Interviewer: One asparagine on the target sits among three antibody side chains and hydrogen-bonds to two of them. It belongs to an ATP synthase F1 complex delta/epsilon subunit N-terminal domain-containing protein from unclassified Candidatus Saccharibacteria.

The target sequence is: MRPTKTIGVKIYSPSKVYFDGQALTFSAVNDTGPFDILPRHKNFMSLLRPCNIRIRKPDNLEFVLPISRGVLHVKQDKVTVFLDI

The starting antibody Fv is: VH: DVQLQESGPSLVKPSQTLSLTCSVTGDSVAIWEWSWIRKFPGNRLEYMGYVWDYDDIFYNPSLKSRISITRDTSKNQYYLDLNSVTTEDTATYYCANLRKEYWGQGTLVTVSA VL: DIVLTQSPATLSVTPGNSVSLSCRASQSVTVLLHWYQQKSHESPRLLIKYADDRASGIPSRFRGRGRGTRFRLSINSVETEDFGMYFCQQSGSALRTFGGGTKLEIK

Folding the sequences together gives this model.
Amino acid sequence: MRPTKTIGVKIYSPSKVYFDGQALTFSAVNDTGPFDILPRHKNFMSLLRPCNIRIRKPDNLEFVLPISRGVLHVKQDKVTVFLDI
Amino acid sequence: DVQLQESGPSLVKPSQTLSLTCSVTGDSVAIWEWSWIRKFPGNRLEYMGYVWDYDDIFYNPSLKSRISITRDTSKNQYYLDLNSVTTEDTATYYCANLRKEYWGQGTLVTVSA
Amino acid sequence: DIVLTQSPATLSVTPGNSVSLSCRASQSVTVLLHWYQQKSHESPRLLIKYADDRASGIPSRFRGRGRGTRFRLSINSVETEDFGMYFCQQSGSALRTFGGGTKLEIK
Repeated sequence: MRPTKTIGVKIYSPSKVYFDGQALTFSAVNDTGPFDILPRHKNFMSLLRPCNIRIRKPDNLEFVLPISRGVLHVKQDKVTVFLDI
Repeated sequence: DVQLQESGPSLVKPSQTLSLTCSVTGDSVAIWEWSWIRKFPGNRLEYMGYVWDYDDIFYNPSLKSRISITRDTSKNQYYLDLNSVTTEDTATYYCANLRKEYWGQGTLVTVSA
Repeated sequence: DIVLTQSPATLSVTPGNSVSLSCRASQSVTVLLHWYQQKSHESPRLLIKYADDRASGIPSRFRGRGRGTRFRLSINSVETEDFGMYFCQQSGSALRTFGGGTKLEIK
């Protein structure tokens, strides 16, 4: 059995860090619609449209952050979102 | 400027459905999160739920079997239906967009026989 | 549910003096804690968003601080227009919750 894999997520603006932790899943919306990032997701950059970012944490509690726009970057199981909240 | 205005009955009998409308001007209900919040006598605020893009809808678990929040983007309105009300549902009801800092004026709904 | 506990329930102050209001969350909300003022017969008014960012048009005498589970709202040199109810509200989960409120009243 493989151990449960997580992704590292950091969501921030120039002045504030809104989330910095581990996640089972990350969900947001771009111009093509809703999407999810799970462990082993390929590299990816995207502009985010107004949406609720949703993060399922390893304890199965959900973190929710409404945003107006942002820039998402996914590489090597790390998700980084820069906001202009 | 953005304005939110609640409308609907001020008096509802027990066991009936409370139905409210929020009319929005200056912004579109088709995007963003649009919420209902109520304030009970004694200044307790309760978040009831929201409607969002892509039919992303959330209901407070304490209300889940009784609540429905819907929208009509052509009228730029969204709605609250609360079924099977009791006197404990007497409150001032607000429509709001908490992220964008918009609140309606609030409407008092009294549930009594 | 994330429970927000506000203290004190009532705070009596002479205008010109400073006060501090407390909000404690039952679990971490990171910085997703907001402060509202509500005067009689008015809708809630956002004062502080994301723990310490003043909302548009809010005077600098209002200051927020905190992270995680402990948050405070300070009002320096209270003015007569500041009396009313103050609520904290968290948005770190889909189920937003409010504190029970602190009533700020004239001494």

Designer: All structures and outcomes here are computed predictions, not measurements. Numbering runs sequentially along each chain.

Interviewer: Heavy-chain Tyr50 hydrogen-bonds to that asparagine, target Asn52, and to target Arg54. What is the expected outcome of Tyr50Phe?

Designer: Probably unchanged binding, so tyrosine stays. Phenylalanine only grazes both residues, which suggests the hydroxyl's hydrogen bonds add little.

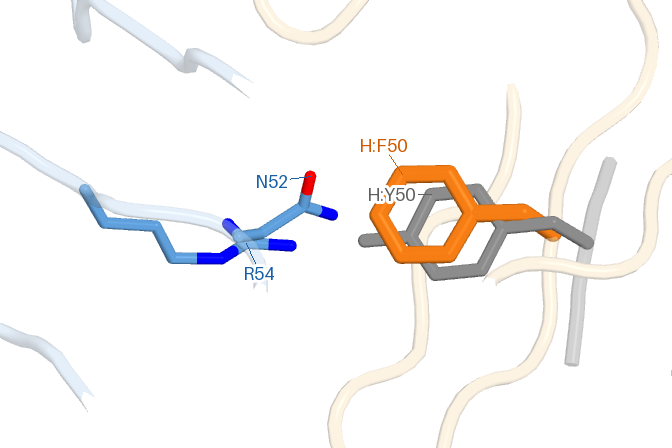
Heavy-chain Tyr50Phe, old side chain gray and new orange, with target Asn52 and Arg54 in blue. In every panel, a dashed line is a polar contact in that particular model; the text follows the consensus of the predictions, so the two can differ.

Interviewer: What's the verdict on heavy-chain Tyr50Lys together with heavy-chain Ile31Thr, where isoleucine brushes target Arg49?

Designer: Unfavorable: much weaker predicted binding, with no reliable pose. Lysine may be repelled by target Arg54, but this trial cannot separate the mutations.

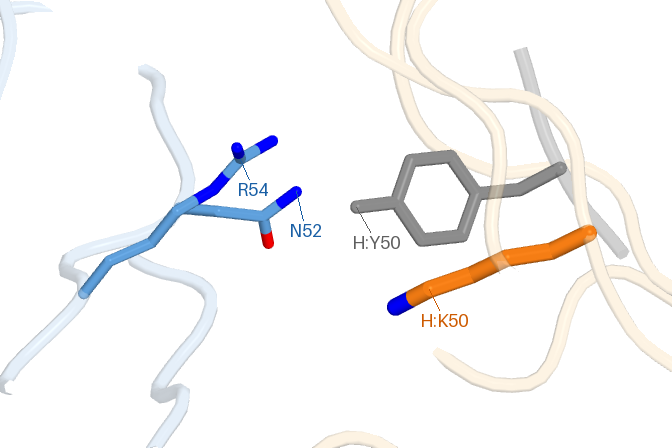
Heavy-chain Tyr50Lys with target Asn52 and Arg54.

Interviewer: Heavy-chain Asp53 forms a salt bridge with target Arg49, while light-chain Arg96 skims target Asn52, Val64 and Pro66. Does combining Asp53Tyr and Arg96Tyr lose affinity?

Designer: Yes, predicted affinity falls, and the pose is uncertain. Removing either charge could be responsible.

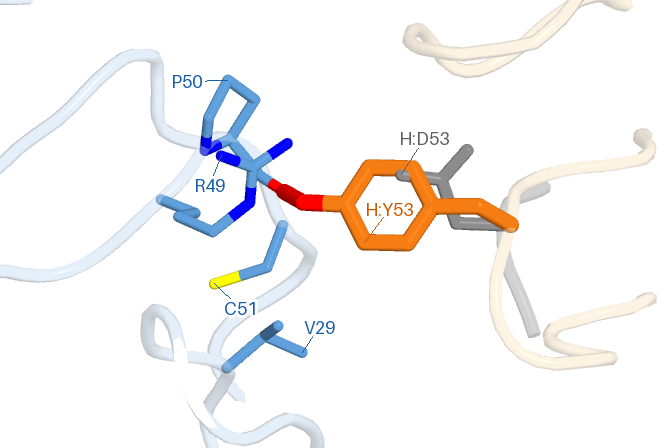
Heavy-chain Asp53Tyr with target Val29, Arg49, Pro50 and Cys51.

Interviewer: What is expected from light-chain Arg96Ile alone?

Designer: Probably greatly diminished binding, without a dependable pose. Arginine's faint contacts don't explain so large a loss. It may support the antibody's own loops.

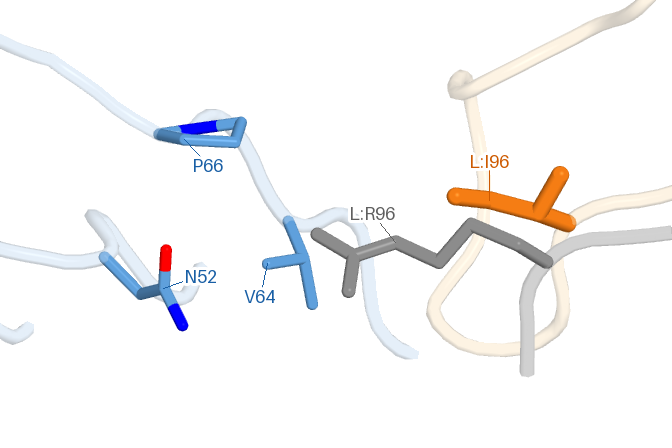
Light-chain Arg96Ile with target Asn52, Val64 and Pro66.

Interviewer: Light-chain Leu32 rests against target Phe63 and Leu65, and light-chain Ser93 just reaches target Glu62 and Val64. What's the verdict on Leu32Phe with Ser93Arg?

Designer: Unfavorable: far weaker modelled binding, and no trustworthy placement. Both side chains grow, so crowding at either is plausible.

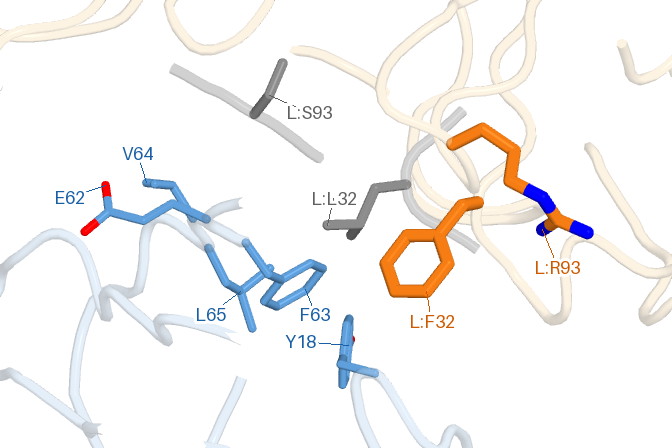
Light-chain Leu32Phe and Ser93Arg with target Tyr18 and Glu62 through Leu65.

Interviewer: Light-chain Tyr50 lies against target Lys16 and Tyr18, with a backbone hydrogen bond to that lysine. Does light-chain Tyr50Phe, paired with heavy-chain Tyr50Leu, lose affinity?

Designer: Yes, computed affinity drops, and the pose is unresolved. The missing heavy-chain ring or the missing light-chain hydroxyl could account for it.

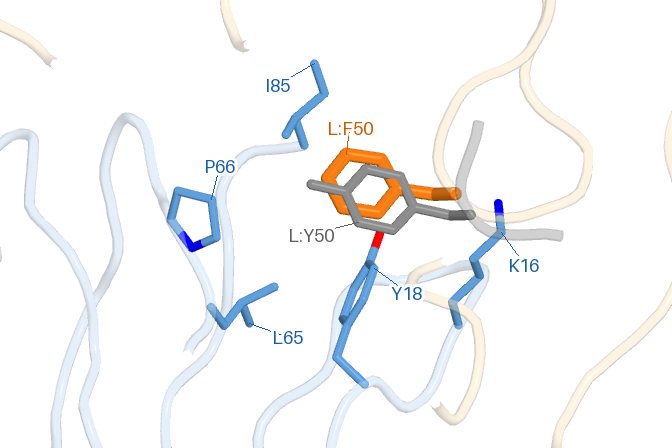
Light-chain Tyr50Phe with target Lys16, Tyr18 and Leu65.

Interviewer: Heavy-chain Arg99 leans on target Pro66 and hydrogen-bonds to its backbone. What is expected from Arg99His plus heavy-chain Asp53Glu, at the salt bridge to target Arg49?

Designer: Probably improved binding, and both enter the working design. Histidine keeps those contacts, meets target Ile67, and hydrogen-bonds to the backbone and side chain of target Ser68. Glutamate only grazes target Pro50 in this model. A compact polar ring seems to suit this stretch, though neither mutation is tested alone.

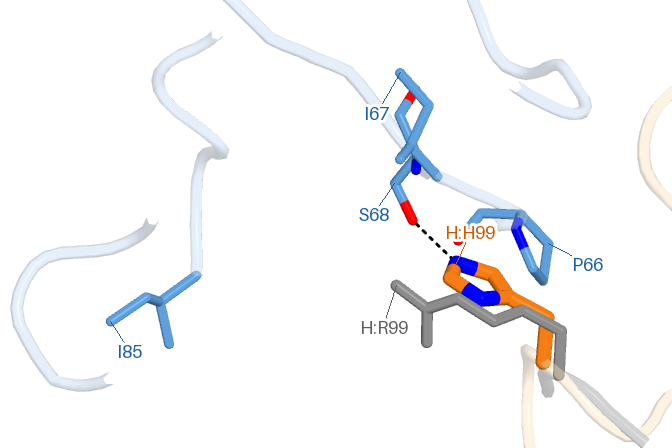
Heavy-chain Arg99His with target Pro66, Ile67, Ser68 and Ile85.

Interviewer: Light-chain Thr30 hydrogen-bonds to the backbone of target Tyr18. What's the verdict on Thr30Leu?

Designer: Favorable: stronger predicted binding, so it is carried forward. Leucine gives up the hydrogen bond and nestles against target Phe19 and Phe63. Covering two hydrophobic rings probably repays more than a polar bond that water can also supply.

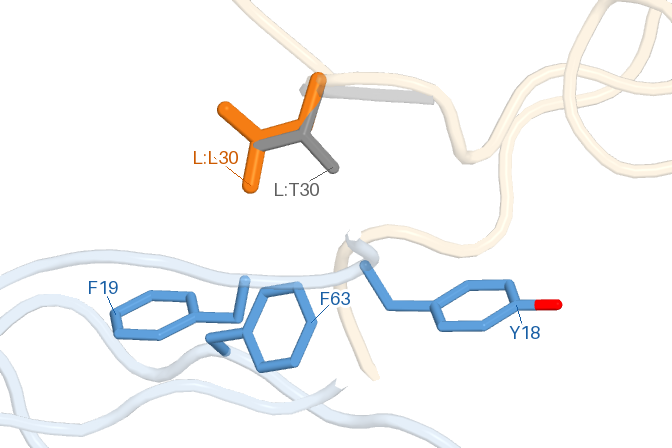
Light-chain Thr30Leu with target Tyr18, Phe19 and Phe63.

Interviewer: Heavy-chain Glu33 hydrogen-bonds to target Asn52, and light-chain Tyr50 now touches target Lys16, Tyr18, Leu65 and Ile85. Does heavy-chain Glu33Tyr with light-chain Tyr50Glu lose affinity?

Designer: Yes, a large loss is predicted. The new tyrosine meets target Pro66 but lacks the bond to Asn52. The new glutamate hydrogen-bonds to target Tyr18 but leaves Leu65 and Ile85. Either sacrifice may outweigh the new contacts.

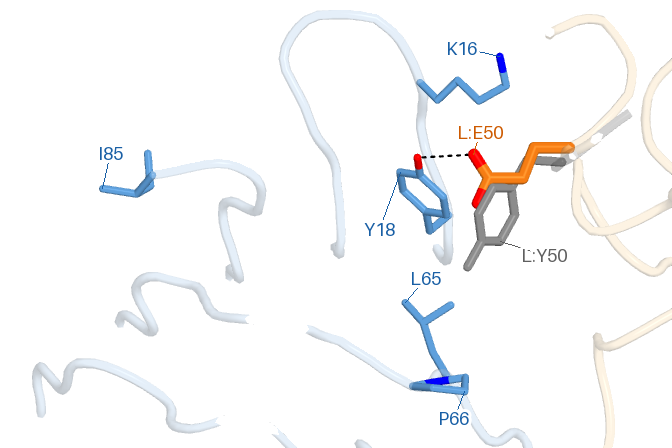
Light-chain Tyr50Glu with target Lys16, Tyr18, Leu65 and Ile85.

Interviewer: What is expected from heavy-chain Tyr50Lys by itself, replacing the partner of target Asn52 and Arg54?

Designer: Probably sharply diminished binding. Lysine merely brushes target Val64. Heavy-chain Trp52 loses target Pro50 and Pro66, and heavy-chain Glu53 loses the salt bridge it makes with target Arg49 in the working design. Since phenylalanine is tolerated here, the ring may brace this whole patch.

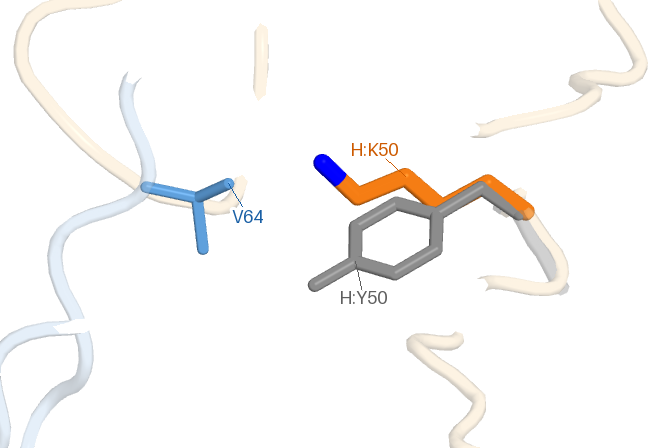
Heavy-chain Tyr50Lys with target Val64, the old binder laid onto the new pose.

Interviewer: Heavy-chain Tyr54 covers target Val29, Gly33 and Pro34. What's the verdict on Tyr54Trp?

Designer: Indifferent: no real change predicted, so tyrosine remains. Tryptophan covers the same residues, apparently finding little use for its extra surface.

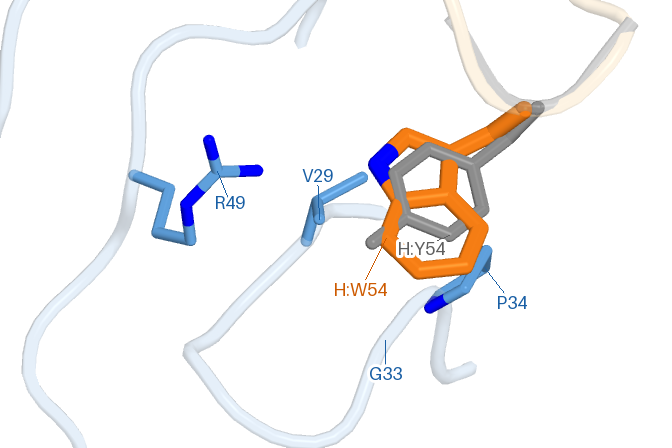
Heavy-chain Tyr54Trp with target Val29, Gly33, Pro34 and Arg49.

Interviewer: Light-chain Gly92 now makes only glancing contact with target Glu62, Phe63 and Val64. Does Gly92Arg lose affinity?

Designer: No, it gains predicted affinity and joins the working design. Arginine lies along target Phe63 and hydrogen-bonds to the backbones of target Leu61 and Glu62, while its own backbone pairs with that of target Val64. These contacts seem to outweigh the nearby positive charge of target Lys57.

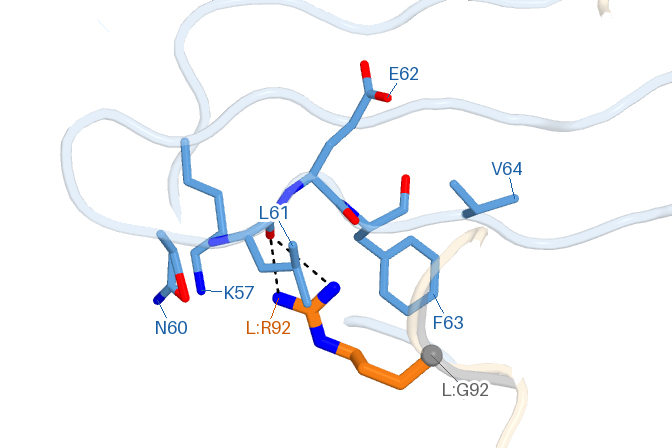
Light-chain Gly92Arg with target Lys57 and Asn60 through Val64.

Interviewer: Light-chain Ala94 scarcely reaches target Val64. What is expected from Ala94Ser?

Designer: Probably much diminished binding. Serine gains a hydrogen bond to target Arg54, but light-chain Arg92 and Ser93 both lose contacts with target Leu61. The new bond may come at the cost of shifting the loop.

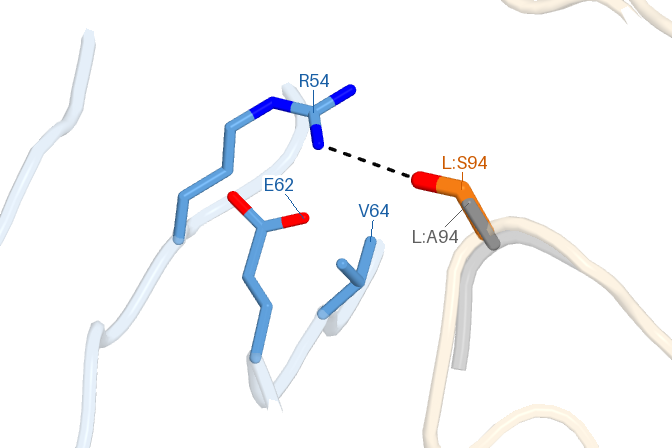
Light-chain Ala94Ser with target Arg54, Glu62 and Val64.

Interviewer: Heavy-chain Trp52 sits against target Pro50, Cys51, Asn52 and Pro66. What's the verdict on Trp52Phe combined with light-chain Arg92Ile and Ala94Ser, at the two positions just discussed?

Designer: Favorable: stronger computed binding, and all three are kept. Phenylalanine retains those contacts except target Pro66. Isoleucine holds target Phe63 and the backbone bond to Val64, without placing a like charge beside Lys57. Serine now hydrogen-bonds to target Arg54 and Glu62, and light-chain Ser93 also bonds to that glutamate. The effect of Ala94Ser may depend on its neighbors, but no single mutation can take the credit.

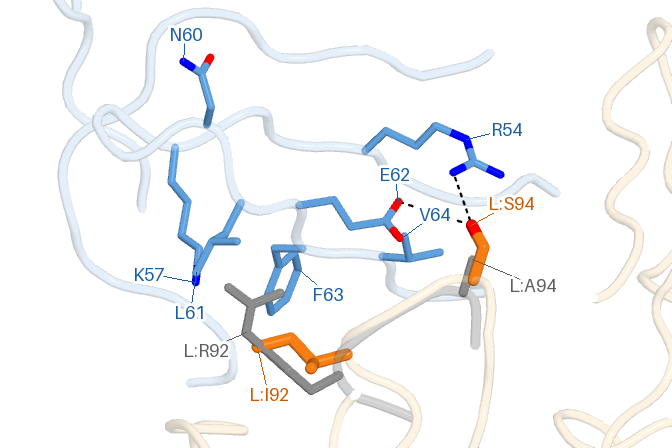
Light-chain Arg92Ile and Ala94Ser with target Arg54, Lys57, Glu62, Phe63 and Val64.

Interviewer: Heavy-chain Tyr50 still bonds to target Asn52 and Arg54, and light-chain Tyr50 contacts target Lys16, Tyr18 and Leu65. Does heavy-chain Tyr50Gln with light-chain Tyr50Lys lose affinity?

Designer: Yes, predicted affinity falls steeply, with no reliable pose. Two rings disappear, and the new lysine may repel target Lys16, though the causes cannot be separated.

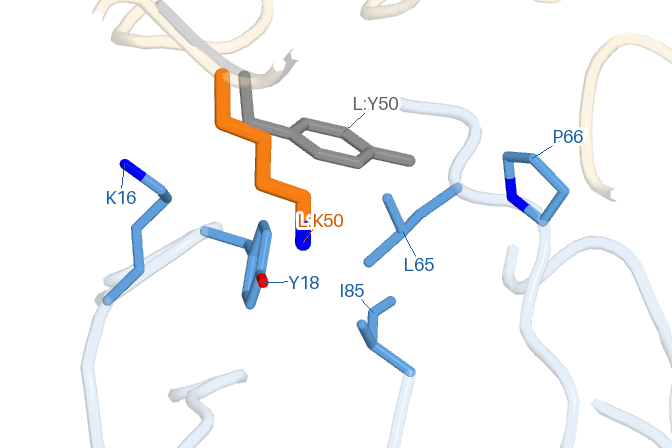
Light-chain Tyr50Lys with target Lys16, Tyr18 and Leu65, the variant laid onto the earlier design's pose.

Interviewer: Which design comes out best overall?

Designer: The one carrying heavy-chain Trp52Phe, Asp53Glu and Arg99His with light-chain Thr30Leu, Gly92Ile and Ala94Ser. It is predicted to bind far better than the start, and its interface is modelled with confidence.

Its sequence is: VH: DVQLQESGPSLVKPSQTLSLTCSVTGDSVAIWEWSWIRKFPGNRLEYMGYVFEYDDIFYNPSLKSRISITRDTSKNQYYLDLNSVTTEDTATYYCANLHKEYWGQGTLVTVSA VL: DIVLTQSPATLSVTPGNSVSLSCRASQSVLVLLHWYQQKSHESPRLLIKYADDRASGIPSRFRGRGRGTRFRLSINSVETEDFGMYFCQQSISSLRTFGGGTKLEIK

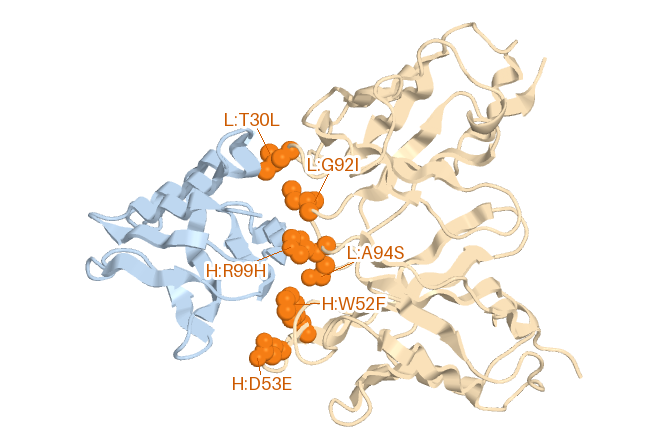
The final complex, target pale blue and binder pale orange, with side chains that differ from the start as orange spheres.

Interviewer: So what does this target want from a binder?

Designer: On the light chain, the predictions favor aliphatic side chains at 30, 32 and 92 around target Phe63, with backbone pairing to target Val64. Light-chain Tyr50, Asp52 and Asp53 offer target Lys16 a ring and negative charges, while light-chain serines at 93 and 94 supply hydrogen bonds to target Glu62.

On the heavy chain, they favor aromatic rings at 50, 52 and 54, and histidine at 99 against target Pro66 through Ser68. Heavy-chain acids at 33, 53 and 56 meet target Asn52, Arg49 and Arg54, respectively.

They disfavor lysine at heavy-chain 50, isoleucine at light-chain 96, and light-chain Ala94Ser alone beside Arg92. Every variant lacking a ring at either chain's position 50 fares worse, although most carry a second mutation. Above all, the predictions favor judging a hydrogen bond by the packing gained or lost around it.